Antibody replacements against a CENP-V/GFA domain protein

How does an antibody grip a site made largely of loops, where prolines and small side chains lie among exposed backbone groups? Nonpolar surfaces need covering, while any polar group taken from water needs a new partner. The target posing this problem is a CENP-V/GFA domain-containing protein from Dothideomycetes.

Target sequence: MNGSCQCGSVKFTTPTTQPIRLYCCHCLHCQKQSTSAFGTSAIFPAFSLPKDAPVGLWVNKKTDSGKAMNCYFCKNCGSRIMHDRGIGTVSVKGGLLDGLDWNDGIHIWTKRAVVPIPQGAVTHEGQPPSNENKKPLHQANY

Starting antibody Fv: VH: QVQLVQSGAEVKKPGASVKVSCKAFGYTFTDFDMHWVRQAPGQGLEWVGWIDLNNGDTNYAQKFQGRVTMTRDTSISTAYMELSRLRSDDTAVYYCARAANGKALFIIWGQGTMVTVSS VL: DIQMTQSPSSVSASVGDRVTIACRASESVYEALNWYQQRPGKAPQLLIYAVEYLGSGVPSRFSGSGSGTDFTLTINSLQPEDFATYYCQQSDDETGTFGGGTKLEIK

Computed backbone of the complex, before any changes:
Amino acid sequence: MNGSCQCGSVKFTTPTTQPIRLYCCHCLHCQKQSTSAFGTSAIFPAFSLPKDAPVGLWVNKKTDSGKAMNCYFCKNCGSRIMHDRGIGTVSVKGGLLDGLDWNDGIHIWTKRAVVPIPQGAVTHEGQPPSNENKKPLHQANY
Amino acid sequence: QVQLVQSGAEVKKPGASVKVSCKAFGYTFTDFDMHWVRQAPGQGLEWVGWIDLNNGDTNYAQKFQGRVTMTRDTSISTAYMELSRLRSDDTAVYYCARAANGKALFIIWGQGTMVTVSS
Amino acid sequence: DIQMTQSPSSVSASVGDRVTIACRASESVYEALNWYQQRPGKAPQLLIYAVEYLGSGVPSRFSGSGSGTDFTLTINSLQPEDFATYYCQQSDDETGTFGGGTKLEIK
């Protein structure tokens, strides 16, 4: 799946053609981070942004888990691009990706929502379940 | 159809060199890193190294440093691995694998190339 | 260097059985743990990535679990095509390290 920052200086391709999960997160941190009513996160197998691209890093040490989160952004336009906790997956900001099916969006932290949630969407009032029903929404195509 | 197609089997004498090719189909060749992994007969999988197909940067396992060279020709979507000063214990199947950038996650594999080193 | 240890080295089982294969890392690889299946005479194929996510076309009878240093591959209701060698592999860095493999044989 192809993506870029707002100005086009950082271009990237995800390792799979579909995300593992697509979240619309209504928590206060995601509202601040996105400067919008909610944040969007497309979860992918871990990968790195291009080494020669103008990528900045902000390390968020004040996470609920206590584990530092690397927040990557474009140095030229400020677009937040990807969050990485040093695990097997990364969170790509959904608005930067071409071809997402937003009908797959799982709305989380809906108790803090400031806009209506789409009818028929999967919702959680708080954080998403951590259970073993984490199969990809679509078969991964390469 | 996404696939990696490797060159055919090779028989070499000790001290020679071998160059294995890996041609990519069905995707943009330079979008992903290429790794090489080998498997001696009856043995497990052993990582050899990777190449960044955009800029040509490489990283080799310490065991192969100084004997392996990885290159690419982007005009024909083909990666190469050359191993020099061959020894009998280099007898193995050599695989190319497309990986997530910056990570050793091997999503697509070539069919393998048997390299036999015998006197 | 991260060392990956698989157990058992081989398993004998029948069609329909449930099989569990263990993988242990010498230090935490977090959730950057993958599984590959290699059928006799064939290239390896990605089976599971990031501990639990199924690769393309992989049947739901395969599952993965674990975190940190201890990981498990489970195959429910073995099929004839599942008799193969299975490798765990860490991808926490760019060099990746494989386990020694577990050969699953028909009983």

Antibody residues carry H: or L: for the heavy or light chain, target residues have no prefix, and numbering is sequential along each chain. All structures and effects on binding are computed, not measured. Each candidate is built from and compared with the template, the best design so far.

1. Problem: In CDR-L1, L:Y30 rests against K67 and L:A32 grazes G88. What follows from L:Y30N with L:A32N? Solution: The candidate ranks better and becomes the template. L:N30 only brushes G86, while L:N32 hydrogen-bonds to the G88 backbone. A short amide plausibly suits this exposed loop, though neither replacement is tested alone.

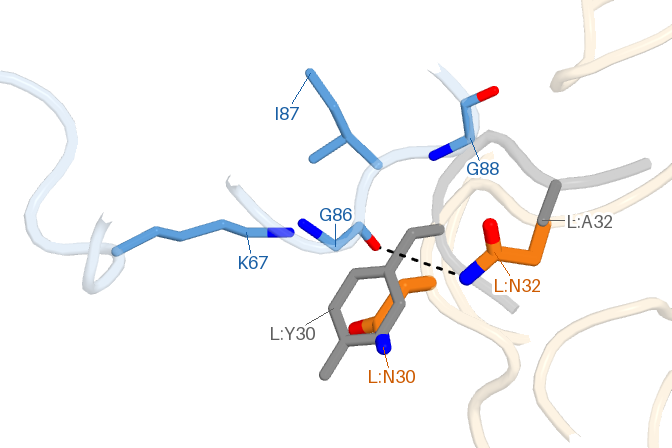
L:Y30N and L:A32N near K67, G86 and G88, with old side chains gray, new ones orange and target residues blue. Here and below, any dashes link polar atoms that lie close in one sampled model; some don't hold up in repeat predictions, and the text doesn't count them.

2. Problem: In CDR-L2, L:A50 sits against G88, and L:E52 has no steady partner. How do L:A50Y and L:E52Q fare? Solution: Predicted binding is far weaker. Neither residue can be placed reliably, so crowding of G88 by the large tyrosine ring is only a guess.

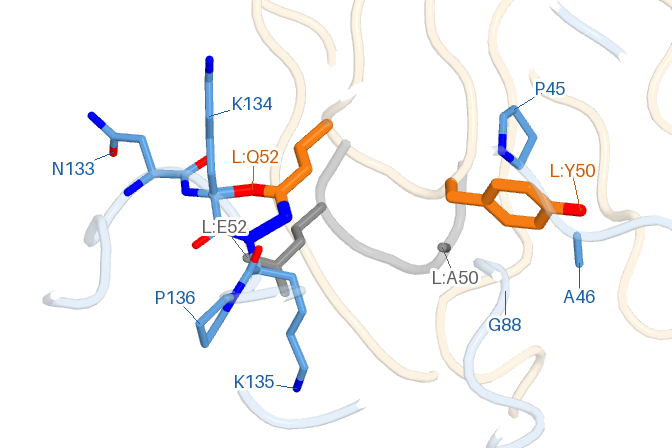
L:A50Y and L:E52Q with P45, G88 and K134.

3. Problem: L:L54 of CDR-L2 skims K134 and P136. Does L:L54M matter? Solution: The ranking hardly moves, and the template stays. Methionine lightly touches K135 and P136, apparently trading one marginal contact for another.

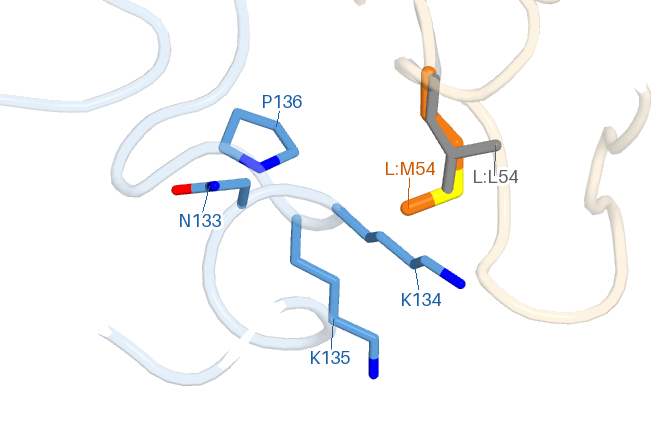
L:L54M beside K134, K135 and P136.

4. Problem: Also in CDR-L2, L:Y53 lies against I20 and T89, while L:S56 hydrogen-bonds to Q139, A140 and Y142. What do L:Y53W and L:S56I do? Solution: Predicted binding is about the same, so neither is kept. Tryptophan meets I20, R21 and K134. Isoleucine lies along A140 to Y142, retaining only the hydrogen bond from its backbone to Y142. Added packing and a new backbone bond between L:L54 and K134 may offset the lost bonds.

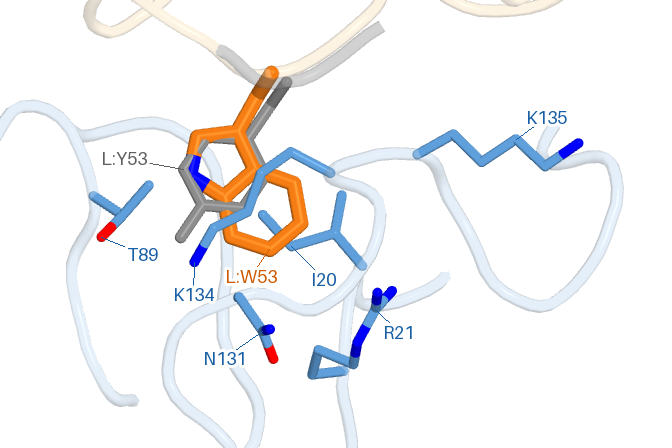
L:Y53W among I20, R21, T89 and K134.

5. Problem: L:L105 in CDR-H3 just reaches P45. What happens with L:L105H? Solution: The candidate ranks far worse. No trustworthy pose emerges, and so faint a contact cannot explain the drop. Perhaps the nonpolar leucine supports the shape of its own loop.

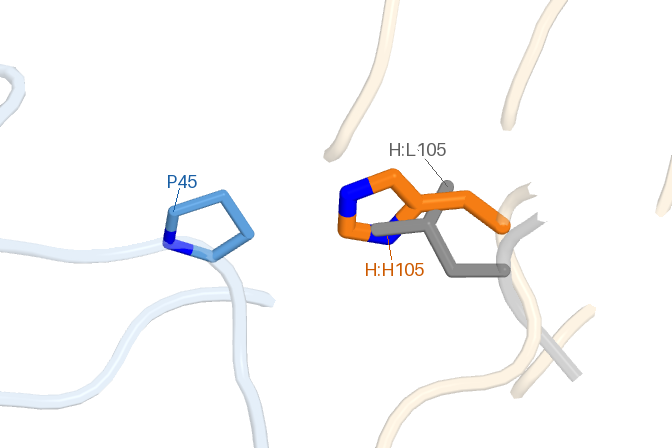
L:L105H near P45, laid onto the template's pose.

6. Problem: L:E31 in CDR-L1 leans on I87. How does L:E31P compare? Solution: Modelled binding is much weaker. Proline still meets I87, but the bond from L:N32 to G88 and the contact of L:Y53 with I20 disappear, despite heavy-chain gains at T13, T14 and S48. Its rigid backbone may distort CDR-L1.

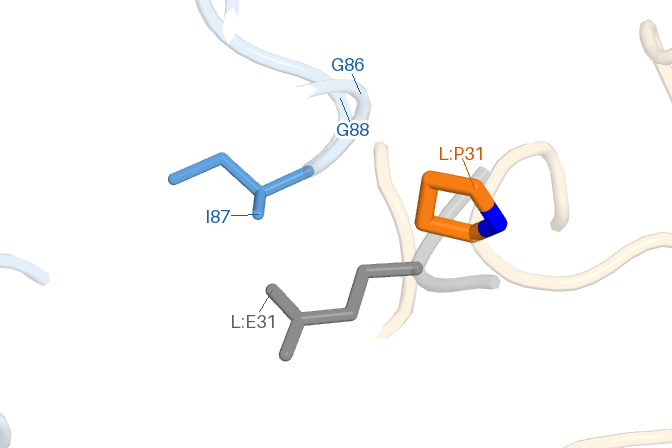
L:E31P beside G86, I87 and G88.

7. Problem: L:A50 touches G88, and L:S56 bonds to the target's tail, from Q139 to Y142. What comes of L:A50S with L:S56M? Solution: This pair ranks worse. L:S50 gains a hydrogen bond to the G88 backbone as L:N32 loses its own, and methionine merely rests on A140. Losing the tail's hydrogen bonds is a possible cost, but the two effects cannot be separated.

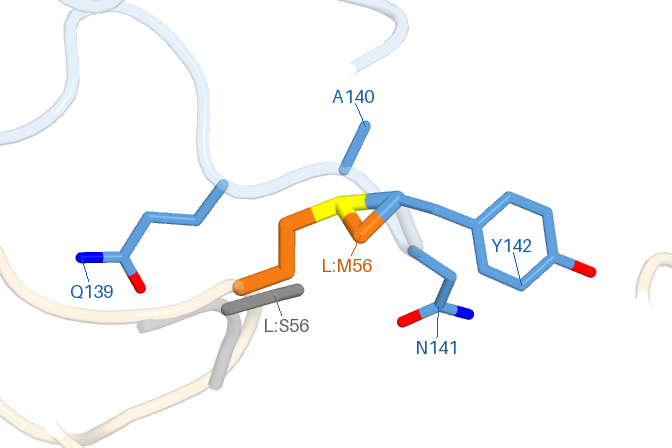
L:S56M alongside Q139, A140, N141 and Y142.

8. Problem: H:D31 in CDR-H1 contacts T13, and L:E31 contacts I87. What if H:D31N and L:E31T remove both charges? Solution: The result is roughly a tie, leaving the template unchanged. Asparagine keeps the T13 contact, while L:T31 and L:N30 bond to the backbones of I87 and G86, respectively. Neither charge seems essential, and the new bonds may only repay the cost of displacing water.

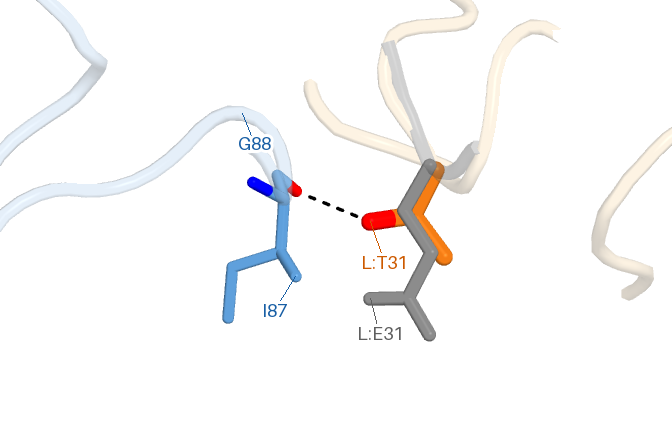
L:E31T next to I87 and G88.

9. Problem: H:W50 in CDR-H2 grazes K51, while L:E52 holds no lasting contact. Where do H:W50Q and L:E52T rank? Solution: They come out about level and are not carried forward. Glutamine finds no steady partner and threonine brushes K134, suggesting that both positions are peripheral.

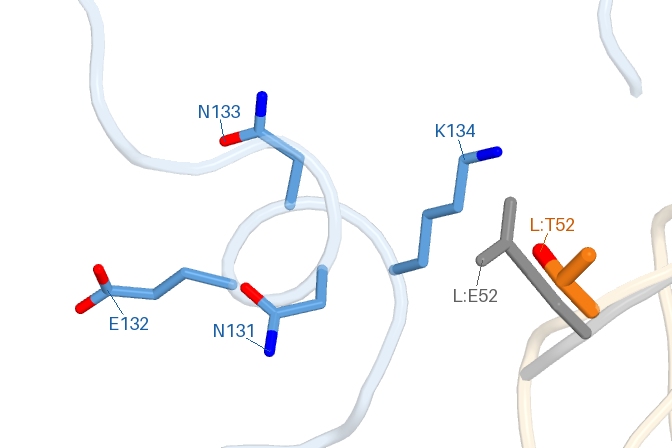
L:E52T near N131 to K134.

10. Problem: In CDR-H3, H:N101 pairs backbone to backbone with S48, which H:G102 lightly touches. What is the effect of H:N101T and H:G102L? Solution: Predicted binding is weaker. Yet the backbone bond survives, leucine meets S48 and K51, and H:K103 reaches F47. These contacts do not explain the loss; the turn may need glycine's flexibility.

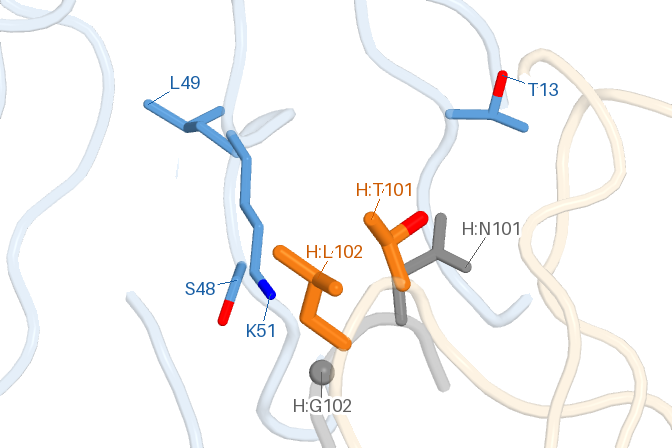
H:N101T and H:G102L with T13, S48, L49 and K51.

11. Problem: H:N101 bonds to S48, and framework residue L:Y49 covers I20 and P45. How does H:N101I with L:Y49S perform? Solution: It ranks far below the template, with no dependable pose. Serine may leave the nonpolar patch uncovered, or branched isoleucine may strain the CDR-H3 turn.

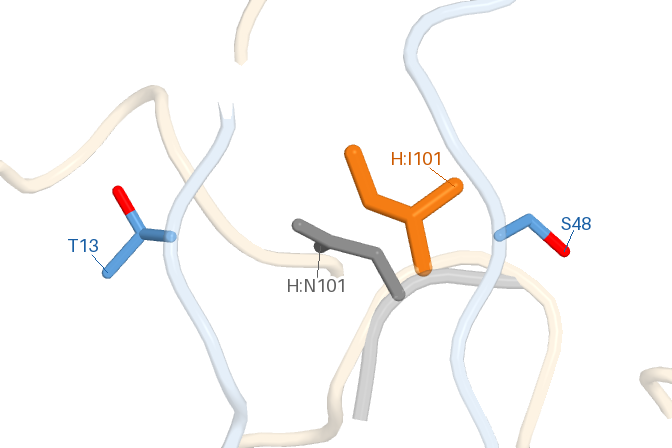
H:N101I near T13 and S48, laid onto the template's pose.

12. Problem: L:N30 makes glancing contact with G86. What does L:N30V change? Solution: Computed binding holds about steady, and asparagine stays. Valine touches G86 just as lightly, so this side chain probably contributes little directly.

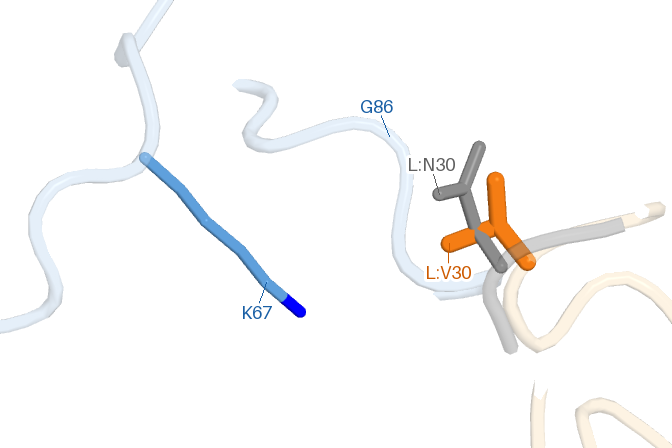
L:N30V with K67 and G86.

13. Problem: In CDR-H1, H:D31 meets T13, and H:F32 spans T13 and P15. What results from H:D31F with H:F32L? Solution: The ranking is much worse, and the pose is uncertain. Moving the aromatic ring one position along may spoil the fit, though either replacement could be responsible.

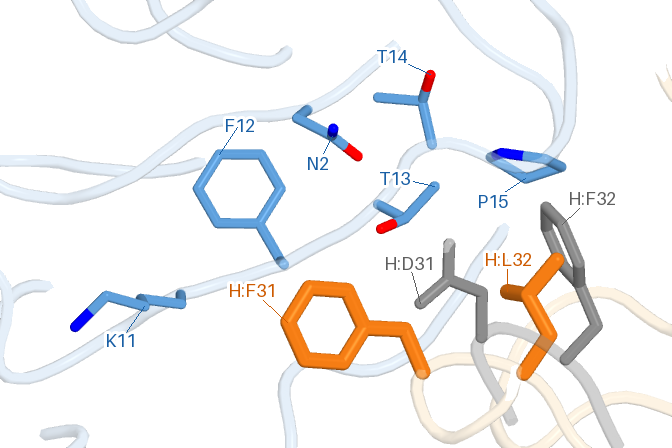
H:D31F and H:F32L near N2 and K11 to P15.

14. Problem: H:F32W keeps an aromatic ring where phenylalanine meets T13 and P15. How does it fare? Solution: Expected binding is far weaker. No reliable pose shows why, but this single replacement suggests a space suited to phenylalanine's size and shape.

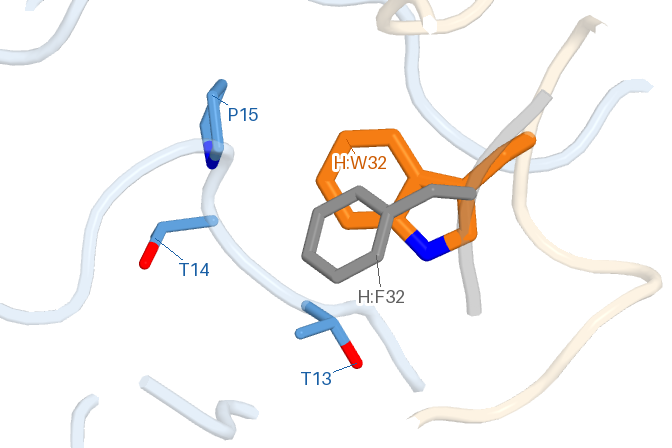
H:F32W beside T13, T14 and P15.

15. Problem: H:I107 in CDR-H3 sits against P15 and Y142. What does H:I107F bring? Solution: Predicted binding is far stronger, and this candidate becomes the template. Phenylalanine keeps both partners and adds P45, although H:R98 loses a hydrogen bond to the P15 backbone. A flat ring likely fills the space among two prolines and a tyrosine more fully.

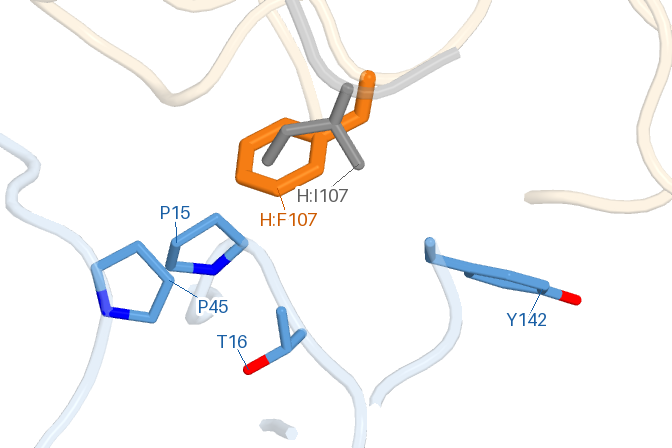
H:I107F among P15, T16, P45 and Y142.

16. Problem: L:E31 now forms a salt bridge with K67 and contacts I87, while L:A50 meets G88. What follows from L:E31G with L:A50I? Solution: The pair ranks better and is kept. Glycine gives up the salt bridge, isoleucine spans P45 and G88, and L:N30 pairs backbone to backbone with G88. L:L46 replaces H:R98 against Y142, L:Y49 exchanges I20 for A140, and L:Y53 leaves T89. A suppler loop and fuller nonpolar packing may both contribute.

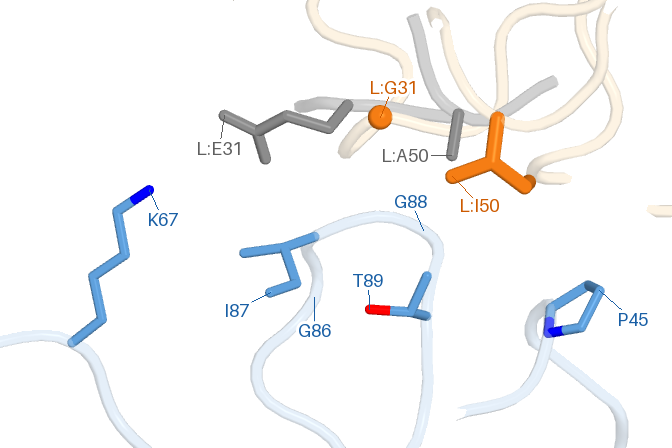
L:A50I and L:E31G with P45, K67, I87 and G88.

Candidate 16 is the overall best, carrying H:I107F, L:Y30N, L:E31G, L:A32N and L:A50I. It ranks far better than the start, and its interface is predicted with confidence.

Final Fv: VH: QVQLVQSGAEVKKPGASVKVSCKAFGYTFTDFDMHWVRQAPGQGLEWVGWIDLNNGDTNYAQKFQGRVTMTRDTSISTAYMELSRLRSDDTAVYYCARAANGKALFFIWGQGTMVTVSS VL: DIQMTQSPSSVSASVGDRVTIACRASESVNGNLNWYQQRPGKAPQLLIYIVEYLGSGVPSRFSGSGSGTDFTLTINSLQPEDFATYYCQQSDDETGTFGGGTKLEIK

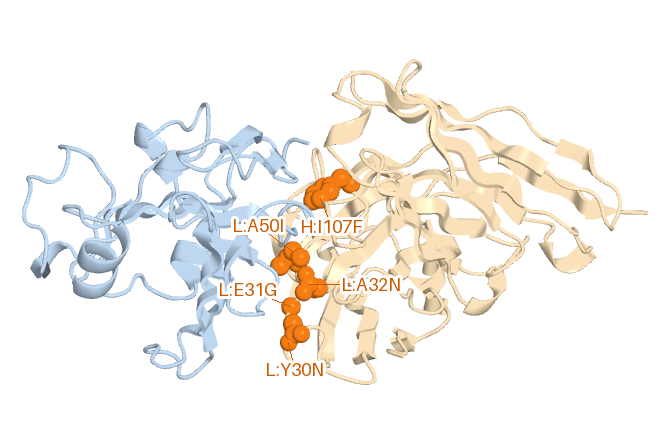
The final complex, with the target pale blue, the binder pale orange and side chains that differ from the start as orange spheres.

What, then, does this target want? The predictions favor nonpolar cover for P15, P45 and Y142, most clearly from phenylalanine at H:107, with H:A100, H:I108 and L:Y49 sharing that patch. Near G88, they favor isoleucine at L:50 paired with glycine at L:31, on top of the asparagine pair at L:30 and L:32. They also favor keeping H:F32 by T13, leucine at H:105, the turn of H:N101 and H:G102 by S48, and a backbone bond from L:56 to Y142.

Histidine at H:105, proline at L:31 and tryptophan at H:32 are each disfavored alone. Tyrosine or serine at L:50, serine at L:49 and branched residues in the CDR-H3 turn are suspect, though seen only in pairs. Extra contacts by themselves do not ensure stronger predicted binding.